The target was an amidase from Streptomyces: MKENVPAPLTIADSEILAGRTISAIKTIHEHLGRSLQEAVLVYHDRCDVLRREQPDAFAVALDDH

The starting binder was a nanobody, numbered sequentially along its chain: EVQLVESGGGLVQAGGSLRLFCAASGFTVSNYLVAWLRQAPGKRREWVAMILNDGFRVYADSVKDRFTISRDNAKNTVSLQMNSLKPEDTAIYFCAAIDIDEFDDEDDEEHWGQGTQVTVSS

Computed backbone of the complex, before any changes:
Amino acid sequence: MKENVPAPLTIADSEILAGRTISAIKTIHEHLGRSLQEAVLVYHDRCDVLRREQPDAFAVALDDH
Amino acid sequence: EVQLVESGGGLVQAGGSLRLFCAASGFTVSNYLVAWLRQAPGKRREWVAMILNDGFRVYADSVKDRFTISRDNAKNTVSLQMNSLKPEDTAIYFCAAIDIDEFDDEDDEEHWGQGTQVTVSS
Repeated sequence: MKENVPAPLTIADSEILAGRTISAIKTIHEHLGRSLQEAVLVYHDRCDVLRREQPDAFAVALDDH
Repeated sequence: EVQLVESGGGLVQAGGSLRLFCAASGFTVSNYLVAWLRQAPGKRREWVAMILNDGFRVYADSVKDRFTISRDNAKNTVSLQMNSLKPEDTAIYFCAAIDIDEFDDEDDEEHWGQGTQVTVSS
């Protein structure tokens, strides 16, 4: 079995913390170059980790036009 | 014209159930990623459940095993069955549909409904 855990995929962290769900999935999808299903699963896992480890980092929704 | 209309919200007691509907016109829901999101007072809008064009479903951990997203292609609707409701589920619930082949960041091409209020009392 592998002894090292791969580094977490953090490329969309700022989008996740800002609540930009679709942008985050798109960023992950472009990075992976694979299926949308895979990108959604990566997003789900990362969102869950950030919510546990950095709950105070999530921004309050800003004014939208 | 593309429209999404949420319905089915209301007042329900804790432990109860409610079913939300997202009715689409001007496009076919099965060609899109469809998501339910919610926004509670003073909180950021958060995703709740998604259903992809191939039928794959994913849920936020806070609602997993309590909520079920479904699609009815004959009625061109997506629904969210919410069981074992808690006061913390109180929010305005929105559905959104995104064309998977034409993703754009911060673009108006996302289609959003107006929202339906769900209030869970103790």

All structures and binding effects described here were computed, and these estimates would need to be confirmed by experiment.

The first mutant changed the nanobody's valine 58 to lysine in CDR2, and isoleucine 100 to glutamate and aspartate 108 to serine in CDR3. Val58 had rested on target Val40 and His44, and Ile100 on target Leu36, while Asp108 had no stable partner. The predicted effect was positive, and this mutant became the incumbent, the design on which further swaps were made.

Lys58 kept both contacts and reached target Leu41, Glu100 stayed against target Leu36, and Ser108 formed a hydrogen bond with target Lys26. Nearby, binder Phe56 gained target Val40, although binder Trp47 lost its hydrogen bond to target Tyr43. Lysine and glutamate have hydrocarbon stems, which probably let them lie against nonpolar residues despite their charged tips.

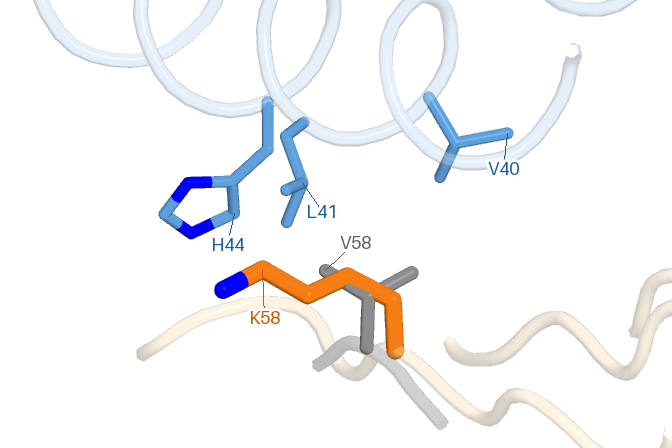
Valine 58 to lysine beside target Val40, Leu41 and His44, with the old side chain gray, the new one orange and target residues blue. Throughout, dashed lines are the polar contacts of just the one model drawn; a bond that most other predictions lack is treated as absent in the text.

The second mutant swapped aspartate 54 to asparagine in CDR2 and aspartate 104 to threonine in CDR3. Asp54 had grazed target Gln37, and Asp104 had hydrogen-bonded to target His29. The pair was predicted to be tolerated, without a gain, so the incumbent stayed. Asn54 remained peripheral, and Thr104 only brushed target His29 and Glu30. The lost hydrogen bond was apparently worth little, as is common where water can replace a partner.

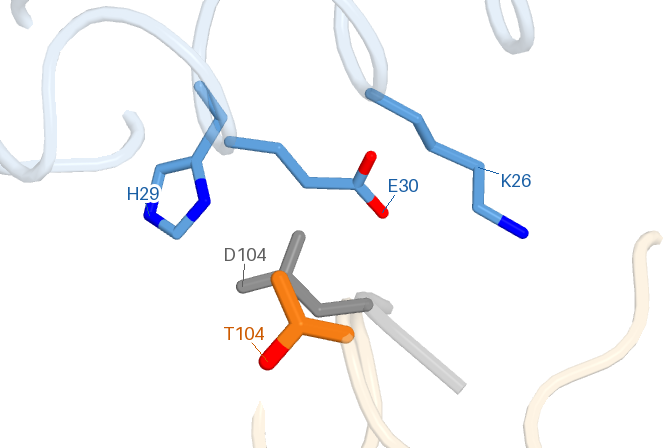
Aspartate 104 to threonine, with target Lys26, His29 and Glu30.

Next came phenylalanine 56 to asparagine and lysine 58 to aspartate, both in CDR2. Phe56 had covered target Gln37, Val40 and Leu41, and Lys58 had continued along that helix to His44. This mutant was predicted to be damaging. It could not be placed reliably on the target, but two short polar side chains would plausibly make poor cover for the helix's nonpolar face.

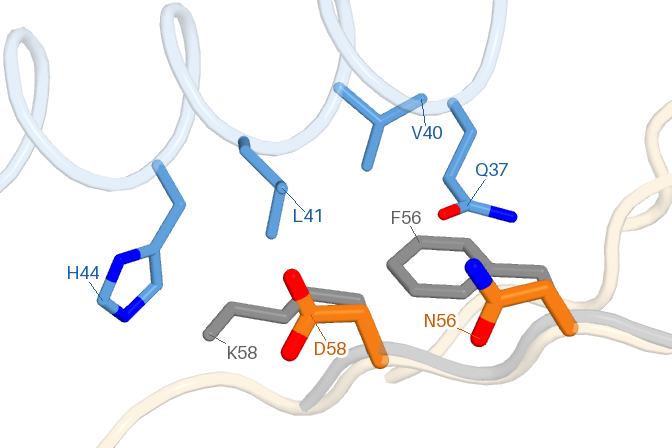
Lysine 58 to aspartate and phenylalanine 56 to asparagine, overlaid on the earlier pose beside target Gln37, Val40, Leu41 and His44.

The fourth mutant returned lysine 58 to valine and changed aspartate 101 to glutamate in CDR3. Lys58 had touched target Val40, Leu41 and His44, whereas Asp101 had no lasting contact. The predicted effect was neutral, and the incumbent was retained. Val58 gave up only target Leu41, and Glu101 found no partner. This suggested that the charge at 58 was dispensable and that the first mutant's gain may have owed more to its CDR3 swaps.

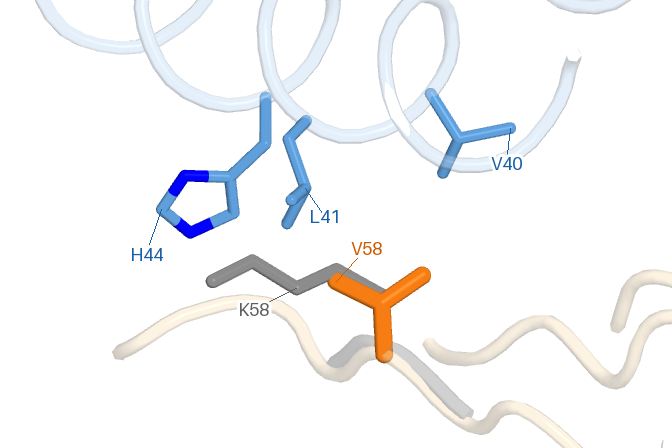
Lysine 58 to valine, with target Val40, Leu41 and His44.

Phenylalanine 56 to asparagine was then paired with glutamate 110 to tyrosine in CDR3. The phenylalanine had lain over target Gln37, Val40 and Leu41, and the glutamate against target Ile22. The predicted effect was negative, and no dependable pose emerged. Losing the ring at 56 was the feature shared with the third mutant, making it a likely cause, though the bulky tyrosine could have contributed.

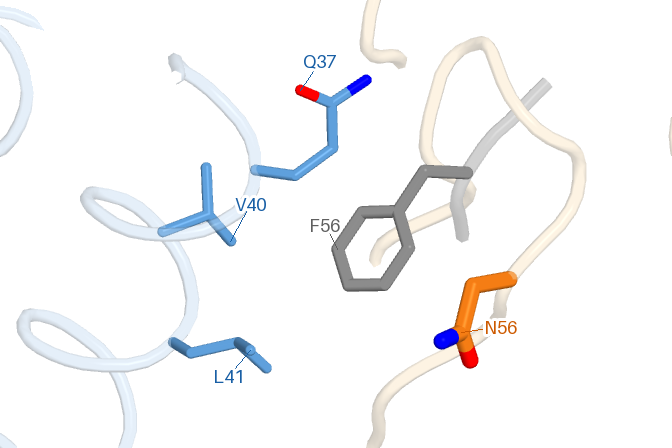
Phenylalanine 56 to asparagine, with target Gln37, Val40 and Leu41.

The sixth mutant combined leucine 33 to threonine in CDR1 with leucine 52 to glutamate and lysine 58 to alanine in CDR2. Both leucines had met target Leu36, Leu52 also touching Gln37, while Lys58 had spanned target Val40, Leu41 and His44. Together the swaps were predicted to be damaging. The pose was uncertain, but surrounding the target's leucine with polar groups probably sacrificed hydrophobic burial.

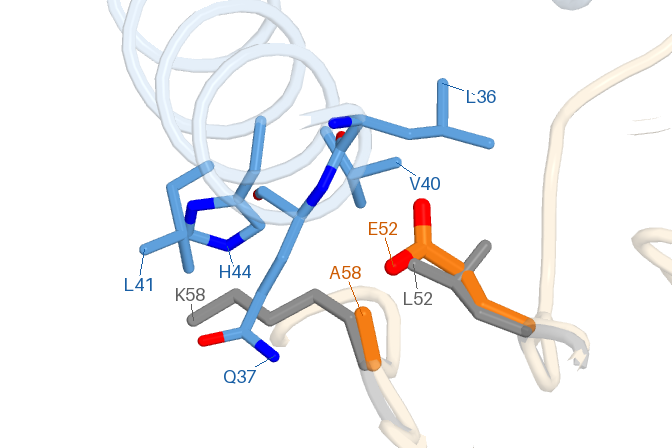
Leucine 52 to glutamate and lysine 58 to alanine, overlaid on the earlier pose beside target Leu36, Gln37, Val40, Leu41 and His44.

Another mutant carried leucine 52 to lysine, phenylalanine 56 to leucine and phenylalanine 103 to tryptophan. Leu52 and Phe56 had lined the target helix from Leu36 to Leu41, and Phe103 in CDR3 had nestled among target Ile25, Lys26, His29 and Leu36. The predicted effect was strongly negative, with no trustworthy placement. A charge beside target Leu36, reduced cover at 56 or an oversized ring at 103 could each have been responsible.

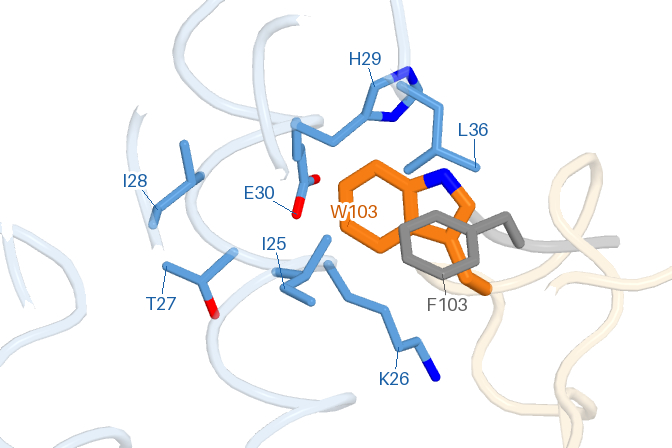
Phenylalanine 103 to tryptophan, overlaid on the earlier pose beside target Ile25 through Glu30 and Leu36.

The eighth mutant changed leucine 33 to tryptophan and leucine 52 to glutamine, at the two leucines that had shared target Leu36. It was predicted to be severely damaging. No reliable contacts could be read, but tryptophan may have crowded a space suited to leucine, while glutamine brought an amide to a greasy surface.

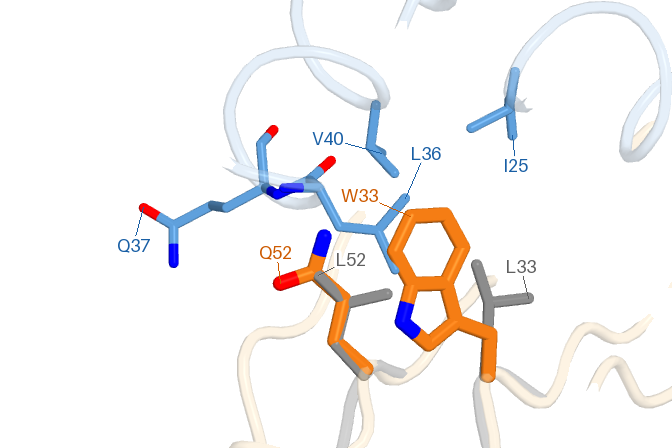
Leucine 33 to tryptophan and leucine 52 to glutamine, overlaid on the earlier pose beside target Ile25, Leu36, Gln37 and Val40.

The ninth mutant changed valine 29 to leucine in CDR1 and methionine 50 to glycine in CDR2. Val29 had made no regular contact, whereas Met50 had pressed against target Ile25, Val40 and Tyr43. The pair was predicted to be advantageous, and both swaps entered the incumbent.

Neither new residue held a contact with the target, but the nanobody's framework engaged differently. Its Leu37 met target Thr21, and its Arg44 hydrogen-bonded to the backbone of target Ile16 and touched target Ala61. In exchange, binder Trp47 lost target Tyr43, binder Phe56 lost target Val40, and binder Asp61 lost its hydrogen bond to target His44. Removing the methionine side chain may have let the framework settle closer, although an indirect effect of Leu29 could not be excluded.

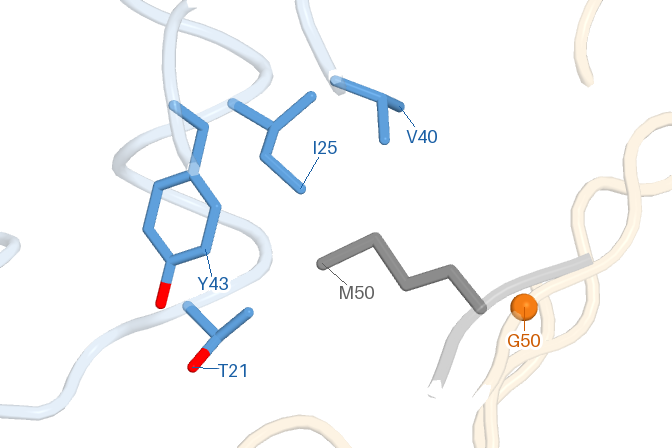
Methionine 50 to glycine, with target Thr21, Ile25, Val40 and Tyr43.

On this background came phenylalanine 56 to aspartate, lysine 58 to arginine and glutamate 110 to aspartate. Phe56 had touched target Gln37 and Leu41, and Lys58 target Val40, Leu41 and His44. Glu110 had leaned on target Ile22 and by now formed a salt bridge with target Lys26. The predicted effect was strongly negative, and the pose was unresolved. Replacing a ring with a carboxylate was the harshest chemical change, though the other swaps altered shape and reach.

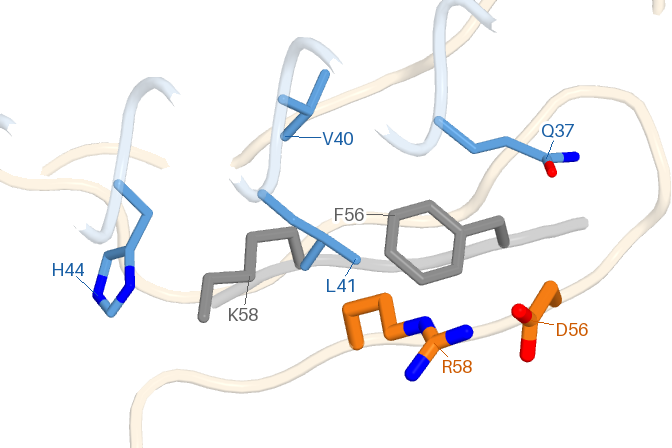
Lysine 58 to arginine and phenylalanine 56 to aspartate, with target Gln37, Val40, Leu41 and His44.

The eleventh mutant took lysine 58 to threonine, phenylalanine 103 to aspartate and glutamate 110 to lysine. Lys58 had lain by target Val40, Leu41 and His44, Phe103 among target Ile25, Lys26, His29 and Leu36, and Glu110 by target Ile22 and Lys26. This set was predicted to be highly damaging and yielded no credible pose. Aspartate probably could not fill the ring's niche, and Lys110 may have repelled target Lys26.

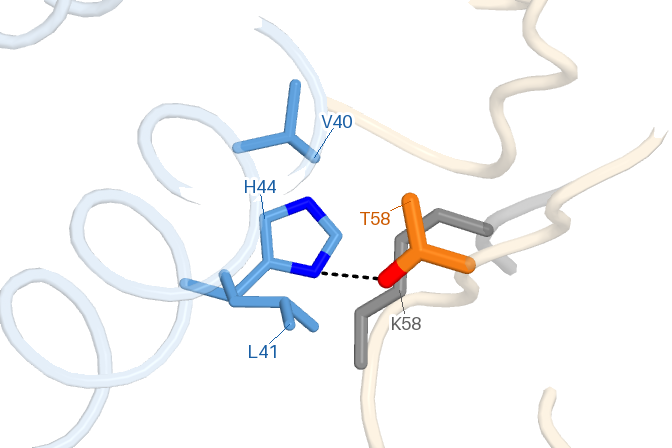
Lysine 58 to threonine, with target Val40, Leu41 and His44.

Phenylalanine 56 to methionine and lysine 58 to leucine followed, at residues that had jointly covered target Gln37, Val40, Leu41 and His44. Their predicted effect was sharply negative, and the binding geometry could not be assigned. Both replacements were nonpolar, so hydrophobicity alone seemed insufficient. A flexible methionine may have been a poor substitute for a flat, rigid ring.

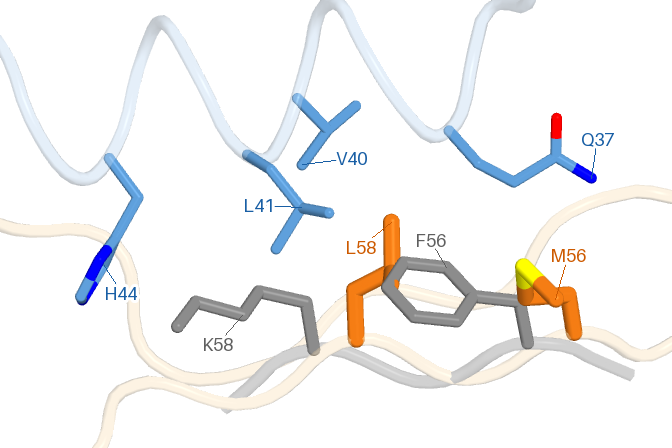
Lysine 58 to leucine and phenylalanine 56 to methionine, with target Gln37, Val40, Leu41 and His44.

The thirteenth mutant swapped aspartate 54 to glutamate and glutamate 110 to aspartate. Asp54 had skimmed target Gln37, while Glu110 had touched target Ile22 and paired with target Lys26. The swaps were predicted to be damaging. Neither new residue kept a stable contact, and the pose shifted, separating binder Lys58 from target Leu41 and breaking the hydrogen bond between binder Asp104 and target His29. Since charge was unchanged, length probably mattered: aspartate, one methylene shorter, may not have reached the partners of Glu110.

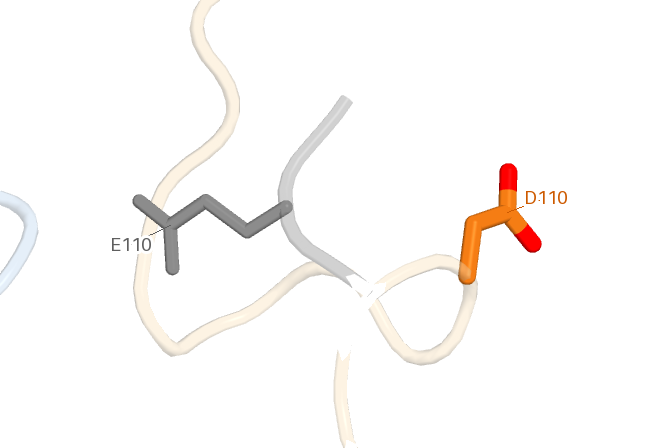
Glutamate 110 to aspartate, with the old binder overlaid on the new pose and no target residue near enough to draw.

The next mutant changed isoleucine 98 to alanine and aspartate 105 to serine, both in CDR3. In the incumbent, Ile98 had touched target Lys26, and Asp105 had no consistent partner. The predicted effect was positive, and this became the new incumbent. Ala98 only grazed target Ile22, Ser105 remained free, and binder Asp61 no longer sat near the like-charged target Asp48. Relief of crowding or repulsion may have helped, but the contacts gave no clear explanation.

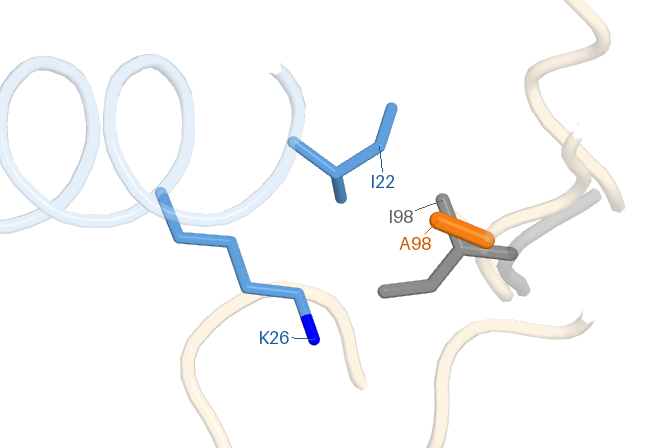
Isoleucine 98 to alanine, with target Ile22 and Lys26.

Leucine 52 to tryptophan was then combined with phenylalanine 103 to glycine. Leu52 had contacted target Leu36 and Gln37, and Phe103 target Ile25, Lys26, His29 and Leu36. The mutant was predicted to be very damaging. The nanobody adopted a different pose, in which Trp52 merely brushed target Lys26 and Gly103 held nothing. Adding bulk on one side of target Leu36 and removing it on another probably destroyed the fit.

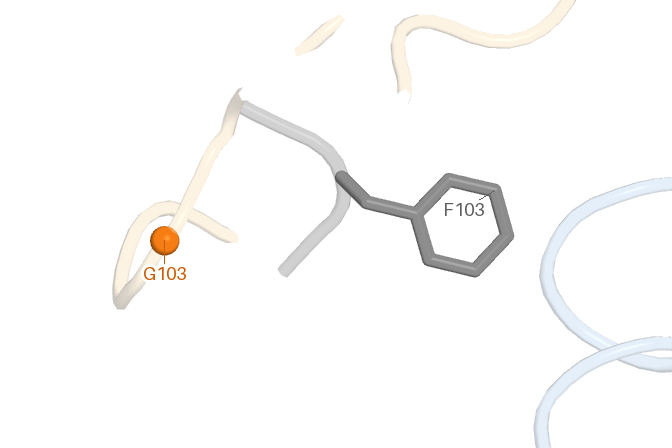
Phenylalanine 103 to glycine, with the old binder overlaid on the new pose and no target residue near enough to draw.

The sixteenth mutant changed phenylalanine 56 to glutamine and phenylalanine 103 to arginine. The first ring had rested on target Gln37 and Leu41, the second on target Ile25, Lys26, His29 and Leu36. A large negative effect was predicted. In the resulting, different pose, Gln56 had no stable partner and Arg103 lightly touched target Glu15 and Arg20. The polar replacements apparently could not anchor the loops as the rings had.

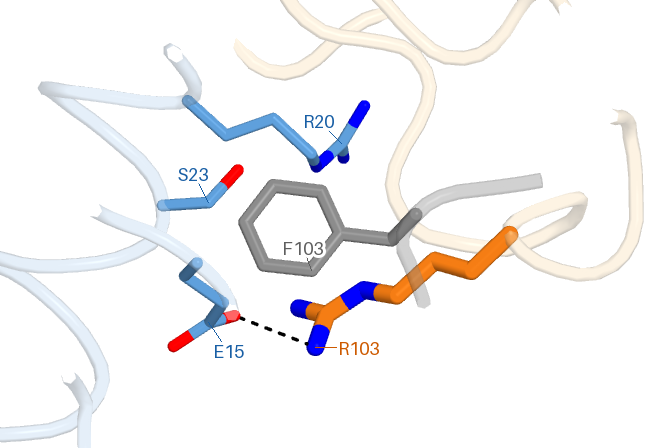
Phenylalanine 103 to arginine, with the old binder overlaid on the new pose beside target Glu15, Arg20 and Ser23.

Leucine 33 to isoleucine came next, with phenylalanine 56 to arginine. Leu33 had met target Leu36, and Phe56 target Gln37 and Leu41. This pair was predicted to be severely damaging, and its placement was unreliable. Losing Phe56 was again a plausible cause, so the cost of moving the side-chain branch at 33 remained unknown.

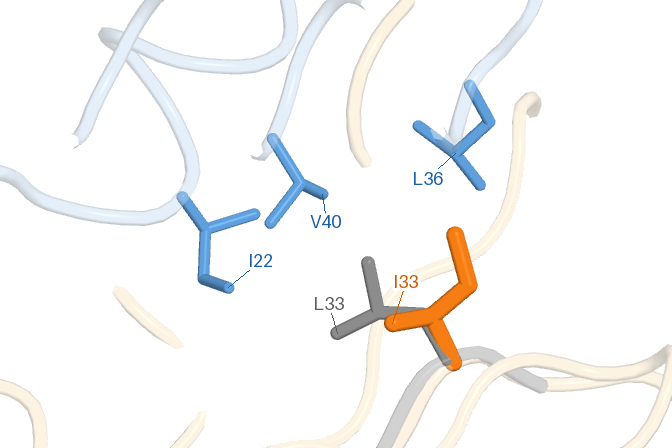
Leucine 33 to isoleucine, overlaid on the earlier pose beside target Ile22, Leu36 and Val40.

The eighteenth mutant swapped leucine 52 to isoleucine and lysine 58 to leucine. Leu52 had touched target Leu36 and Gln37, and Lys58 target Val40, Leu41 and His44. The predicted effect was strongly negative. Yet Ile52 kept both partners, and Leu58 lost only target Leu41, as the tolerated valine had earlier. Binder Trp47 also lost target His44, and binder Asp61 again approached target Asp48. Altered branching may have disturbed the fit, but these modest changes did not explain so large a penalty.

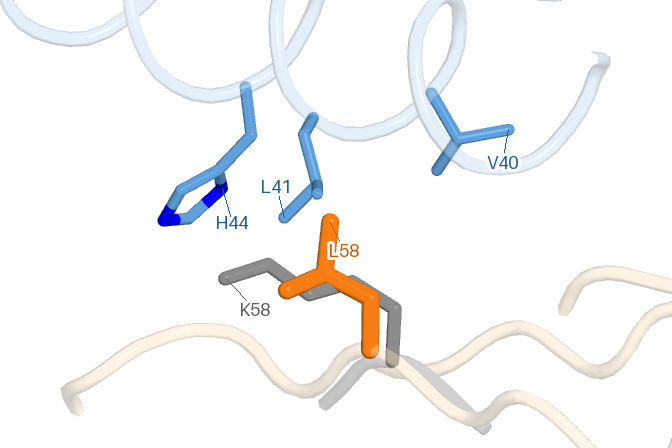
Lysine 58 to leucine, with target Val40, Leu41 and His44.

The nineteenth mutant combined leucine 33 to tryptophan, phenylalanine 56 to glutamine and lysine 58 to tryptophan. The old residues had followed one target helix across Leu36, Gln37, Val40, Leu41 and His44. The combination was predicted to be highly damaging and gave no convincing pose. Large rings at 33 and 58 apparently could not compensate for the one removed at 56, and may have added clashes.

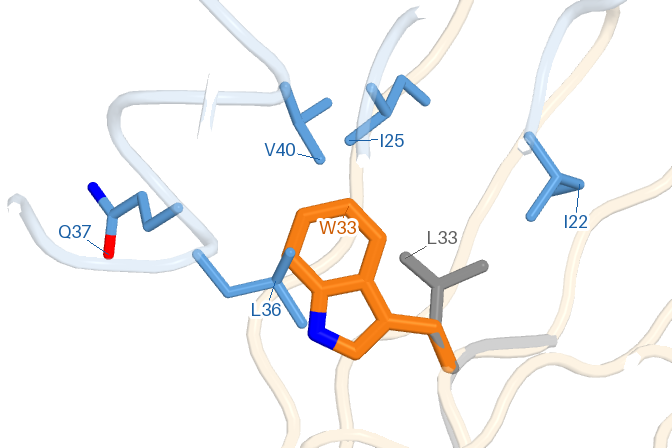
Leucine 33 to tryptophan, overlaid on the earlier pose beside target Ile22, Ile25, Leu36, Gln37 and Val40.

The best design overall was therefore the fourteenth mutant: EVQLVESGGGLVQAGGSLRLFCAASGFTLSNYLVAWLRQAPGKRREWVAGILNDGFRKYADSVKDRFTISRDNAKNTVSLQMNSLKPEDTAIYFCAAADEDEFDSEDSEEHWGQGTQVTVSS

It carried valine 29 to leucine, methionine 50 to glycine, valine 58 to lysine, isoleucine 98 to alanine, isoleucine 100 to glutamate, aspartate 105 to serine and aspartate 108 to serine. Relative to the start, their combined predicted effect was strongly positive, and the interface was modelled with moderate confidence.

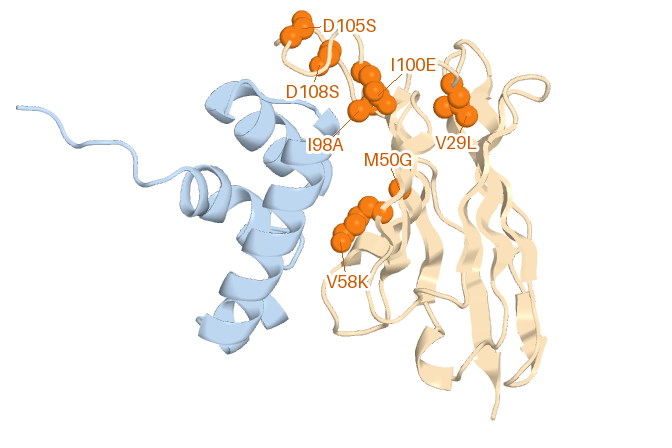
The whole final complex, with the target pale blue, the binder pale orange and side chains that differ from the start as orange spheres.

Against this target, the predictions favored closely fitted nonpolar side chains on a helical surface. The binder's Leu33 and Leu52 enclosed target Leu36, its Phe56 covered target Gln37 and Leu41, and its Phe103 lay among target Ile25, Lys26, His29 and Leu36. Every mutant that altered any of these four fared worse, although none was changed alone. Binder position 58 accepted lysine or valine over target Val40 and His44. The framework's Leu37, Arg44 and Trp47, which were never varied, extended the modelled interface.

Around that core, the predictions favored a serine at binder position 108 to hydrogen-bond with target Lys26, and glutamate's reach at 110 toward target Ile22. Small side chains at 50 and 98 accompanied gains, while the hydrogen bond from 104 seemed optional. The changes to avoid were polar or charged replacements for the core leucines and phenylalanines, tryptophans in their place, and a shorter or oppositely charged residue at 110. Even swaps between similar nonpolar side chains called for caution, because the predicted fit appeared to depend on shape as well as hydrophobicity.